An arginine on a loop, beside a largely hydrophobic helical surface, marks the site considered here on a DUF1722 domain-containing protein from Staphylococcaceae.

Target sequence: MSIIKHRHEMELLWKAYKYEVMWHSQQSYNEIREMLKGQCEYRDVEEAIDHALSIQPSKGSVINTFSHIWGYFKKFCSASEKALFKKLKAQYLLDRIDTHTLIFFIYCMTRYYDVTYLKESTLIKNFSIANKSFK

Starting minibinder, 63 residues: MTEREKFQKFLDFLLVAIDIQDANPGITQEAFGRVLLKLKRLIDTGKLSDDKLKELKEELESQ

Predicted complex (target, then binder):
Amino acid sequence: MSIIKHRHEMELLWKAYKYEVMWHSQQSYNEIREMLKGQCEYRDVEEAIDHALSIQPSKGSVINTFSHIWGYFKKFCSASEKALFKKLKAQYLLDRIDTHTLIFFIYCMTRYYDVTYLKESTLIKNFSIANKSFK
Amino acid sequence: MTEREKFQKFLDFLLVAIDIQDANPGITQEAFGRVLLKLKRLIDTGKLSDDKLKELKEELESQ
């Protein structure tokens, strides 16, 4: 009885967290995807996500996730938006901007193009430039 | 001003801000982030305007 309810709730949880997990660790992203294909409990998924979010993001994991998310926009973005995406990637790799600027760009693209899947993701919902840079 | 026009002004400002930061090594990631936070607030509250963008550009340049 509770297993069926927990499966749907696990899938909703994963849908919300998957890009934040990928941002922190591609390996964790892959591991949780494999976990969900088998038999697991809701708490197992929660704990795996909590663990993934404790891993410090690398430049590689950040750029991998940023580029993956960009895939949502490629079909309908303007030439100037594509140029900005490329410039932001380059500036991040040169340590001229931080991850907050990358997320802010995604936030604005998501809001303007009304990409519901991204709007509901924890990566975008929990975004705050103020928490890191100004305090 | 349309939502598309507001969005384009945001994108144009972000590009200009990056060029300013790239040309000015003294601008820290923190100072850049403060300007972007102000921009986000203007977008979220519907108060984005050319005058406000000019103020933000000047703030960034004065770092």
């Amino acid at each position: 009885m509770s297993i069926i309810k927990h499966r749907h709730e696990m899938e909703l949880l994963w849908k919300a967290y998957k890009y934040e997990v990928m941002w922190h660790s591609q390996q964790s992203y892959n591991e949780i995807r494999e976990m969900l294909k088998g038999q697991c409990e809701y708490r197992d998924v929660e704990e795996a996500i909590d663990h993934a979010l404790s891993i410090q993001p690398s430049k590689g994991s950040v750029i991998n996730t940023f580029s993956h998310i960009w895939g949502y926009f490629k079909k309908f973005c303007s030439a100037s938006e594509k140029a900005l995406f490329k410039k932001l990637k380059a500036q991040y790799l040169l340590d001229r901007i931080d991850t907050h600027t990358l997320i802010f760009f995604i936030y604005c693209m998501t809001r303007y193009y009304d990409v519901t899947y991204l709007k509901e993701s924890t990566l975008i919902k929990n975004f705050s430039i103020a928490n890191k840079s100004f305090k | 001003m349309t939502e598309r026009e507001k969005f384009q002004k945001f994108l144009d400002f972000l590009l200009v801000a990056i060029d300013i930061q790239d040309a000015n090594p003294g601008i820290t990631q923190e100072a850049f982030g403060r300007v972007l936070l102000k921009l986000k607030r203007l977008i979220d509250t519907g108060k984005l305007s050319d005058d406000k963008l000019k103020e933000l550009k000047e703030e960034l340049e004065s770092q």

The binder's first helix runs from target Tyr112 to that arginine, Arg96, while its second helix lies across target Ile97, Thr101 and Phe104. All structures and outcomes are computed rather than measured, and real binding may differ. Each design changes binder residues in the best design so far, and only improvements are carried forward.

Predicted binding after Gln21Glu/Asp22Ser is far worse than that of the starting design. Both first-helix residues originally engage target Arg96, Gln21 through a hydrogen bond to its backbone and Asp22 through a salt bridge. The variant cannot be placed reliably on the target, and neither change can be blamed alone.

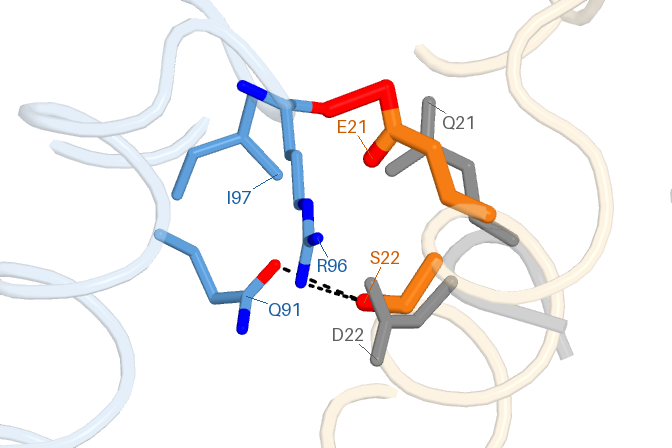
Gln21Glu/Asp22Ser near target Gln91, Arg96 and Ile97, with old side chains gray, new ones orange and target residues blue. In every panel, a dashed line is a polar contact in that particular model; some don't hold up in repeat predictions, and the text doesn't count them.

For Asp19Asn, modelled affinity shows a large improvement, and the change is kept. The neutral amide gives up a salt bridge from the first helix to target Lys87, and binder Asp22 switches from target Arg96 to Lys87. Binder Phe7, Gln8 and Leu11 gain contacts with target Tyr107, Tyr112 and Cys108, respectively, suggesting that the helix settles into a better position.

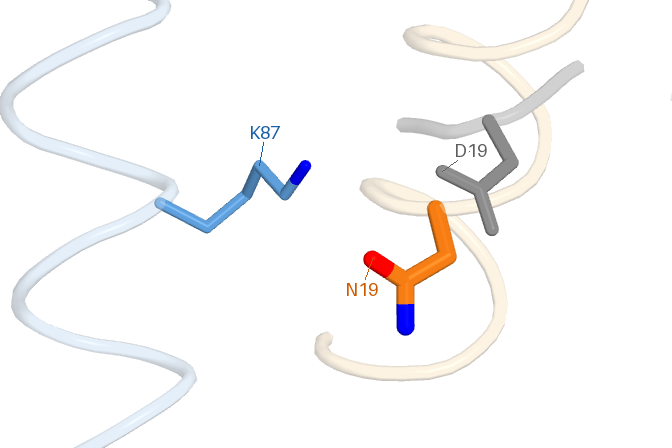
Asp19Asn beside target Lys87.

Consider Gln21Glu alone, which is expected to weaken binding greatly. Glutamate gains a salt bridge with target Arg96 but loses the hydrogen bond to its backbone. Glutamine's amide can donate a hydrogen bond whereas a carboxylate cannot, and charge pairing apparently fails to compensate.

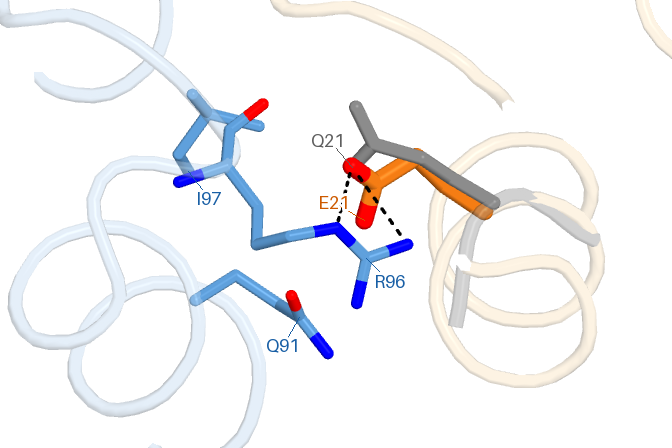
Gln21Glu with target Gln91, Arg96 and Ile97.

Asp22Met/Leu36Val moves predicted affinity up, and both changes are carried forward. Met22 replaces the salt bridge to target Lys87 with packing against that residue and still touches target Gln91. On the second helix, the smaller Val36 retains target Thr101 and Phe104, while binder Gln29 gains a hydrogen bond to the backbone of target Ile97. Either change could be responsible.

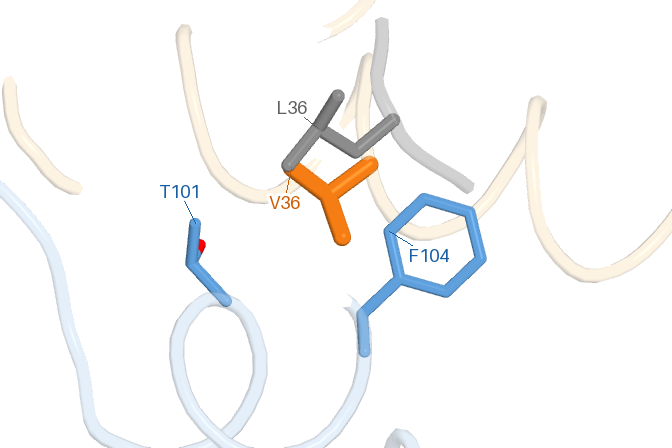
Leu36Val beside target Thr101 and Phe104.

Computed binding after Leu14Phe/Pro25Gly is far worse than that of the best design so far. On the first helix, Phe14 trades target Phe105 for Leu88 and Thr101, and binder Glu3 loses its salt bridge to target Arg111. Loop position 25 only grazes the target in either form. The ring may displace the helix, or glycine may loosen the loop.

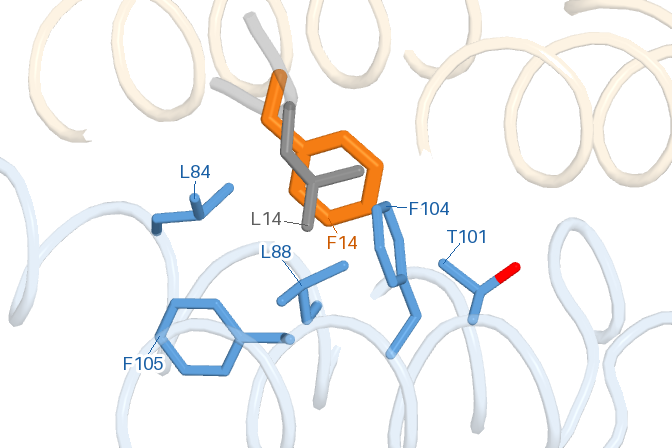
Leu14Phe among target Leu84, Leu88, Thr101, Phe104 and Phe105.

For Leu15Ala/Leu37Met, predicted affinity is essentially unchanged. Ala15 on the first helix keeps target Leu84 but loses Ser80, while Met37 on the second reaches target His100. The effects may be small or may cancel.

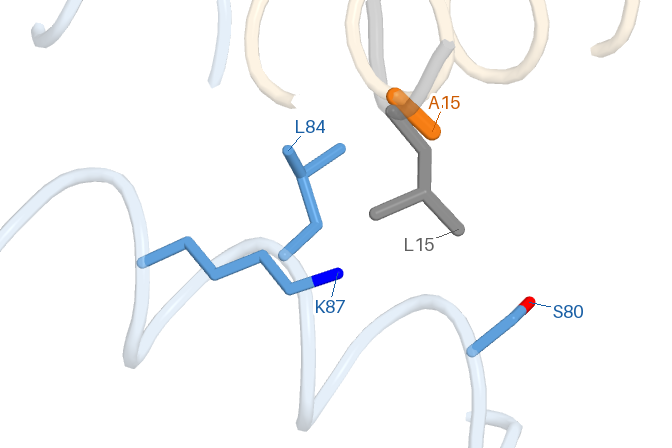
Leu15Ala near target Ser80, Leu84 and Lys87.

Consider Arg4Lys/Gln29Lys, which leaves modelled binding about the same. Lys4, early in the first helix, rests against target Tyr112 without arginine's hydrogen bonds. Lys29 stays against target Arg96 and Ile97 but loses the hydrogen bonds to the backbone of target Asp95 and Ile97. These bonds appear dispensable, at least with lysine in place.

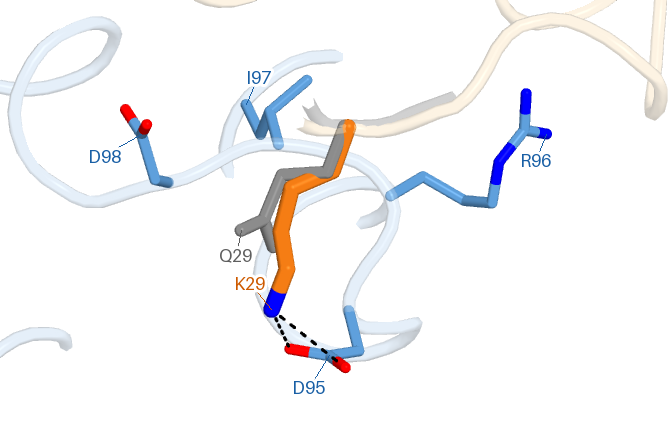
Gln29Lys beside the target loop from Asp95 to Asp98.

With Ile43Thr, computed affinity stays level. Isoleucine on the second helix touches target Phe104 and Tyr107, whereas the smaller, polar threonine makes no lasting contact. This packing seems to contribute little.

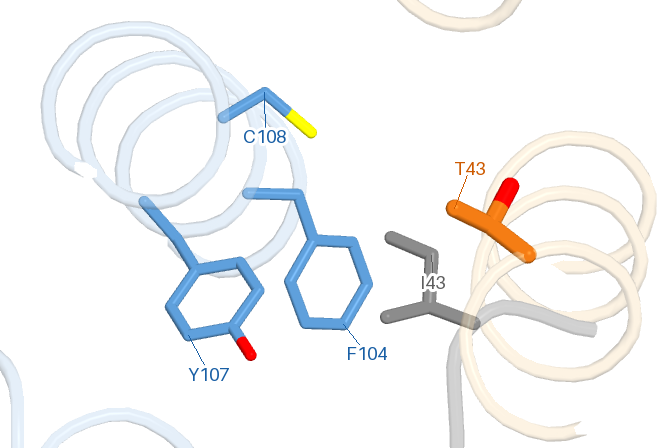
Ile43Thr near target Phe104, Tyr107 and Cys108.

Predicted binding after Gln29Trp/Lys40Val falls far below that of the best design so far. The changes remove the glutamine that bonds to the target loop and a second-helix lysine lying against target Phe127. No dependable complex emerges, so crowding of the loop by tryptophan is only a possibility.

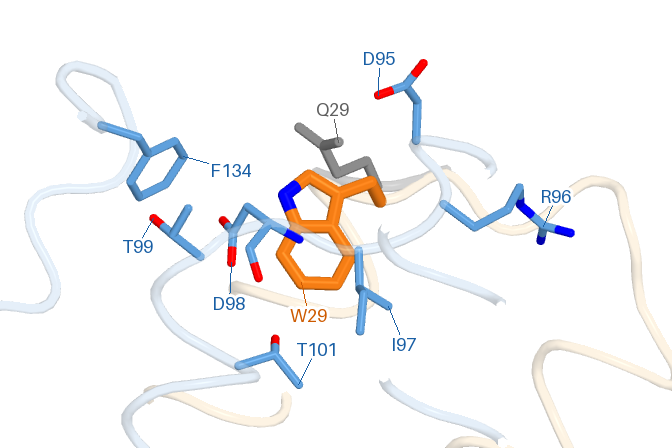
Gln29Trp laid onto the earlier design's pose, near target Asp95 to Thr99, Thr101 and Phe134.

For Gln8Arg, expected affinity hardly differs from the best design so far. This first-helix position exchanges a hydrogen bond to target Tyr112 for a salt bridge to target Glu81, while still touching the tyrosine. One polar interaction plausibly offsets the other.

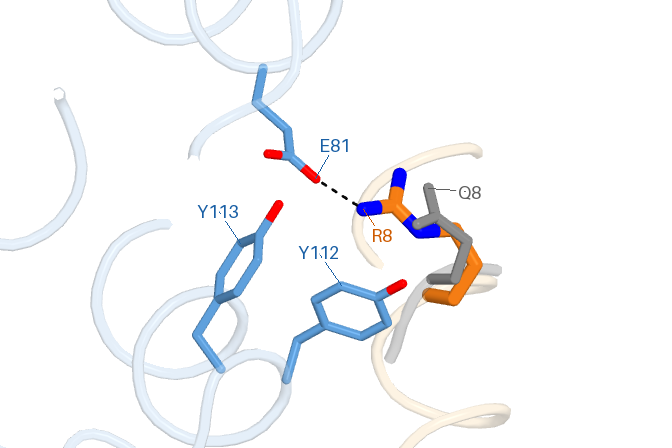
Gln8Arg with target Glu81, Tyr112 and Tyr113.

Consider Arg4His, which has little effect on predicted binding. Histidine preserves the packing and side-chain hydrogen bond with target Tyr112, losing only the bond to its backbone. As with lysine, the position appears tolerant.

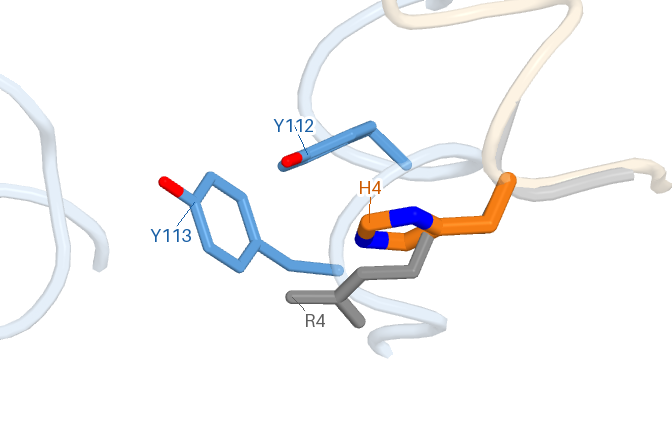
Arg4His beside target Tyr112 and Tyr113.

Gln29Tyr sends modelled affinity sharply down. Tyrosine still touches target Arg96 and Ile97 but loses Asp98 and the hydrogen bonds to the loop backbone. The Lys29 design loses the same contacts without penalty, so poor accommodation of a rigid ring is the likelier cause, consistent with the tryptophan design.

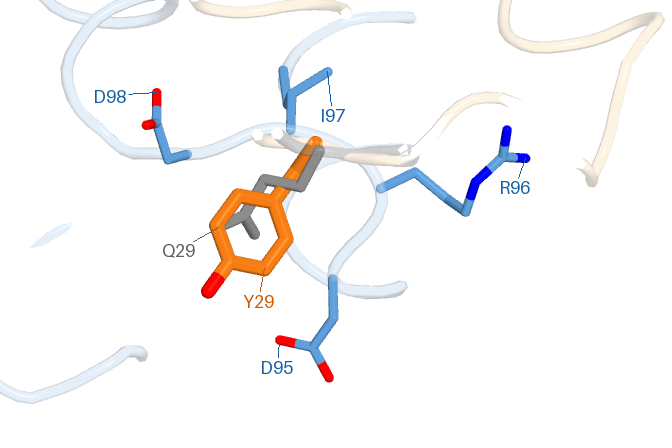
Gln29Tyr with target Asp95, Arg96, Ile97 and Asp98.

Computed binding after Lys40His is on par with that of the best design so far. Histidine keeps target Phe127, adds Phe104 and Ile129, and forms a hydrogen bond to target His100. Binder Leu39 and Ile43 lose contacts, which may offset these gains.

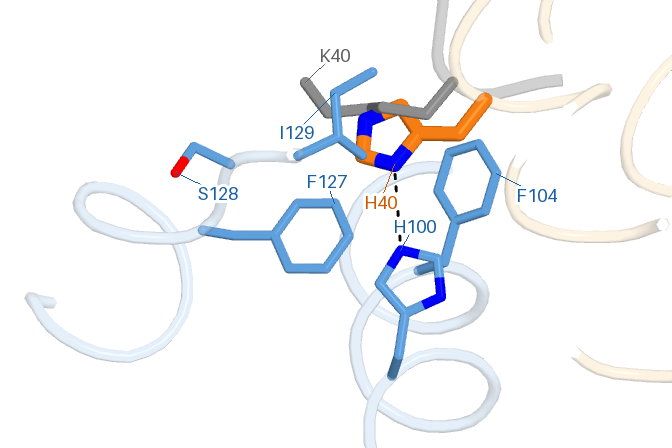
Lys40His among target His100, Phe104, Phe127, Ser128 and Ile129.

For Phe7Leu/Asn19Phe, predicted affinity shows a large decline. On the first helix, Leu7 retains target Cys108, Arg111 and Tyr112 but no longer reaches Tyr107. Phe19 lies against target Lys87, to which Asn19 is hydrogen-bonded in the best design so far. Either the reduced aromatic packing or the lost polar bond could matter.

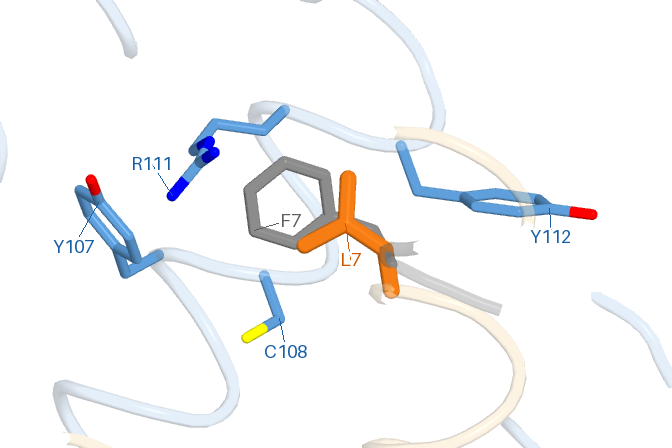
Phe7Leu among target Tyr107, Cys108, Arg111 and Tyr112.

Consider Phe10Ala/Leu37His, which improves predicted binding and is kept. First-helix position 10 only brushes target Phe104 and Cys108 before and after. His37 meets target His100, where leucine makes little contact, and target Tyr107 passes from binder Ile43 to Lys40. Removing an underused ring may let the helices settle, but the two contributions are not separated.

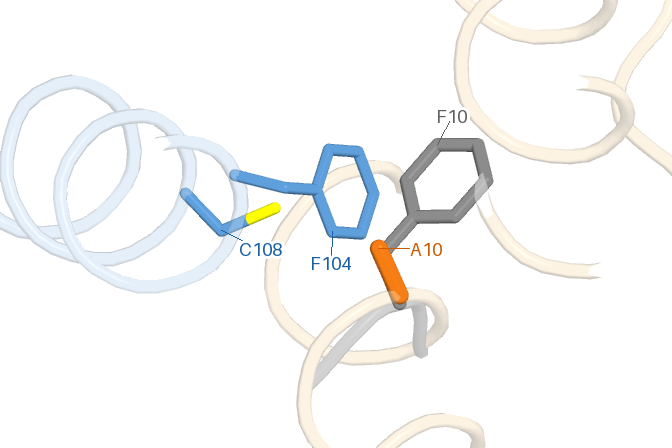
Phe10Ala near target Phe104 and Cys108.

With Leu15Gln/Pro25Asp, modelled affinity is flat. Gln15 keeps target Leu84 and forms a hydrogen bond to the backbone of target Ser80, while Asp25 adds a salt bridge to target Arg96. These polar contacts may only repay the cost of shedding water.

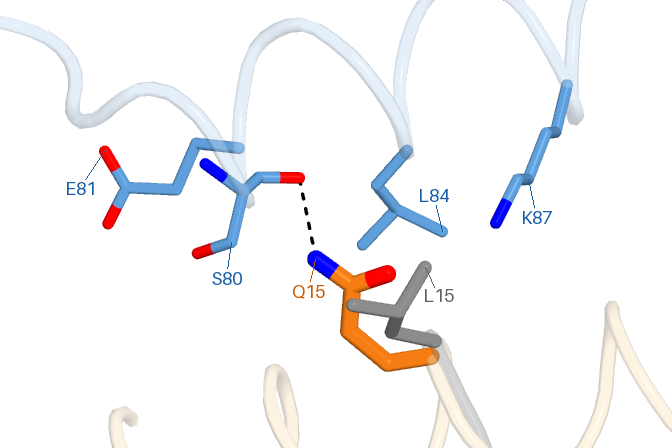
Leu15Gln with target Ser80, Glu81, Leu84 and Lys87.

Expected binding after Ile18Glu/Met22Glu roughly matches that of the best design so far. On the first helix, packing against target Lys87 and Gln91 gives way to a salt bridge from Glu22 and a hydrogen bond from Glu18, respectively. Glu18 still touches target Leu88. This partly polar patch seems to accept either chemistry.

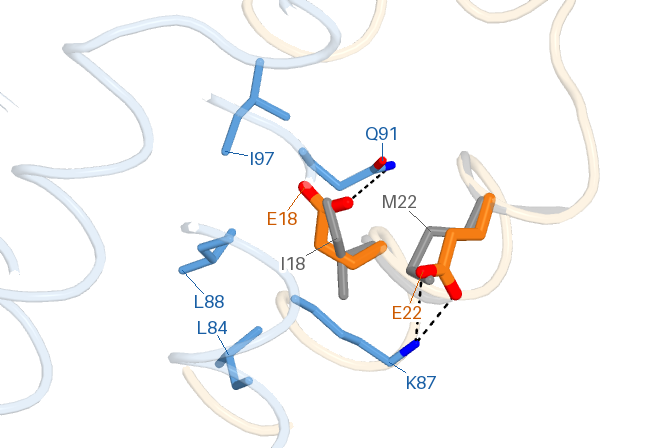
Ile18Glu/Met22Glu near target Leu84, Lys87, Leu88, Gln91 and Ile97.

The best design overall carries Phe10Ala/Asp19Asn/Asp22Met/Leu36Val/Leu37His and is predicted to bind far better than the start, with a confidently modelled interface.

Final sequence: MTEREKFQKALDFLLVAINIQMANPGITQEAFGRVVHKLKRLIDTGKLSDDKLKELKEELESQ

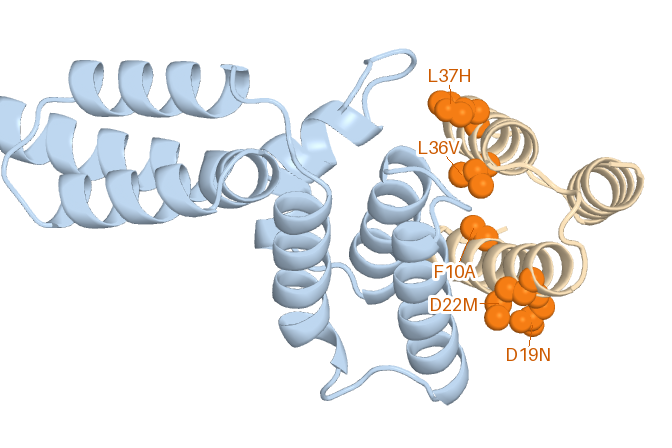
The final complex, with the target pale blue, the binder pale orange and side chains that differ from the start as orange spheres.

The predictions favor a hydrophobic first-helix face, with binder Phe7, Leu11 and Leu14 covering the target surface from Tyr112 through Cys108 and Phe105 to Leu84. Binder Phe32 and Val36 extend this packing over target Ile97, Thr101 and Phe104. Single changes support neutral amides at three binder positions: asparagine over aspartate at 19, beside target Lys87, and glutamine over glutamate at 21 and over tyrosine at 29, along the target's Arg96 loop. Binder Met22 with Val36, and Ala10 with His37, are supported only as pairs.

Binder positions 4, 8, 15, 18 and 43 tolerate the alternatives tried, and added salt bridges bring no evident gain. The predictions disfavor a carboxylate at 19 or 21 and an aromatic ring at 29. Less certainly, because the evidence comes from paired changes, they also argue against shrinking Phe7 or placing phenylalanine at 14 or 19.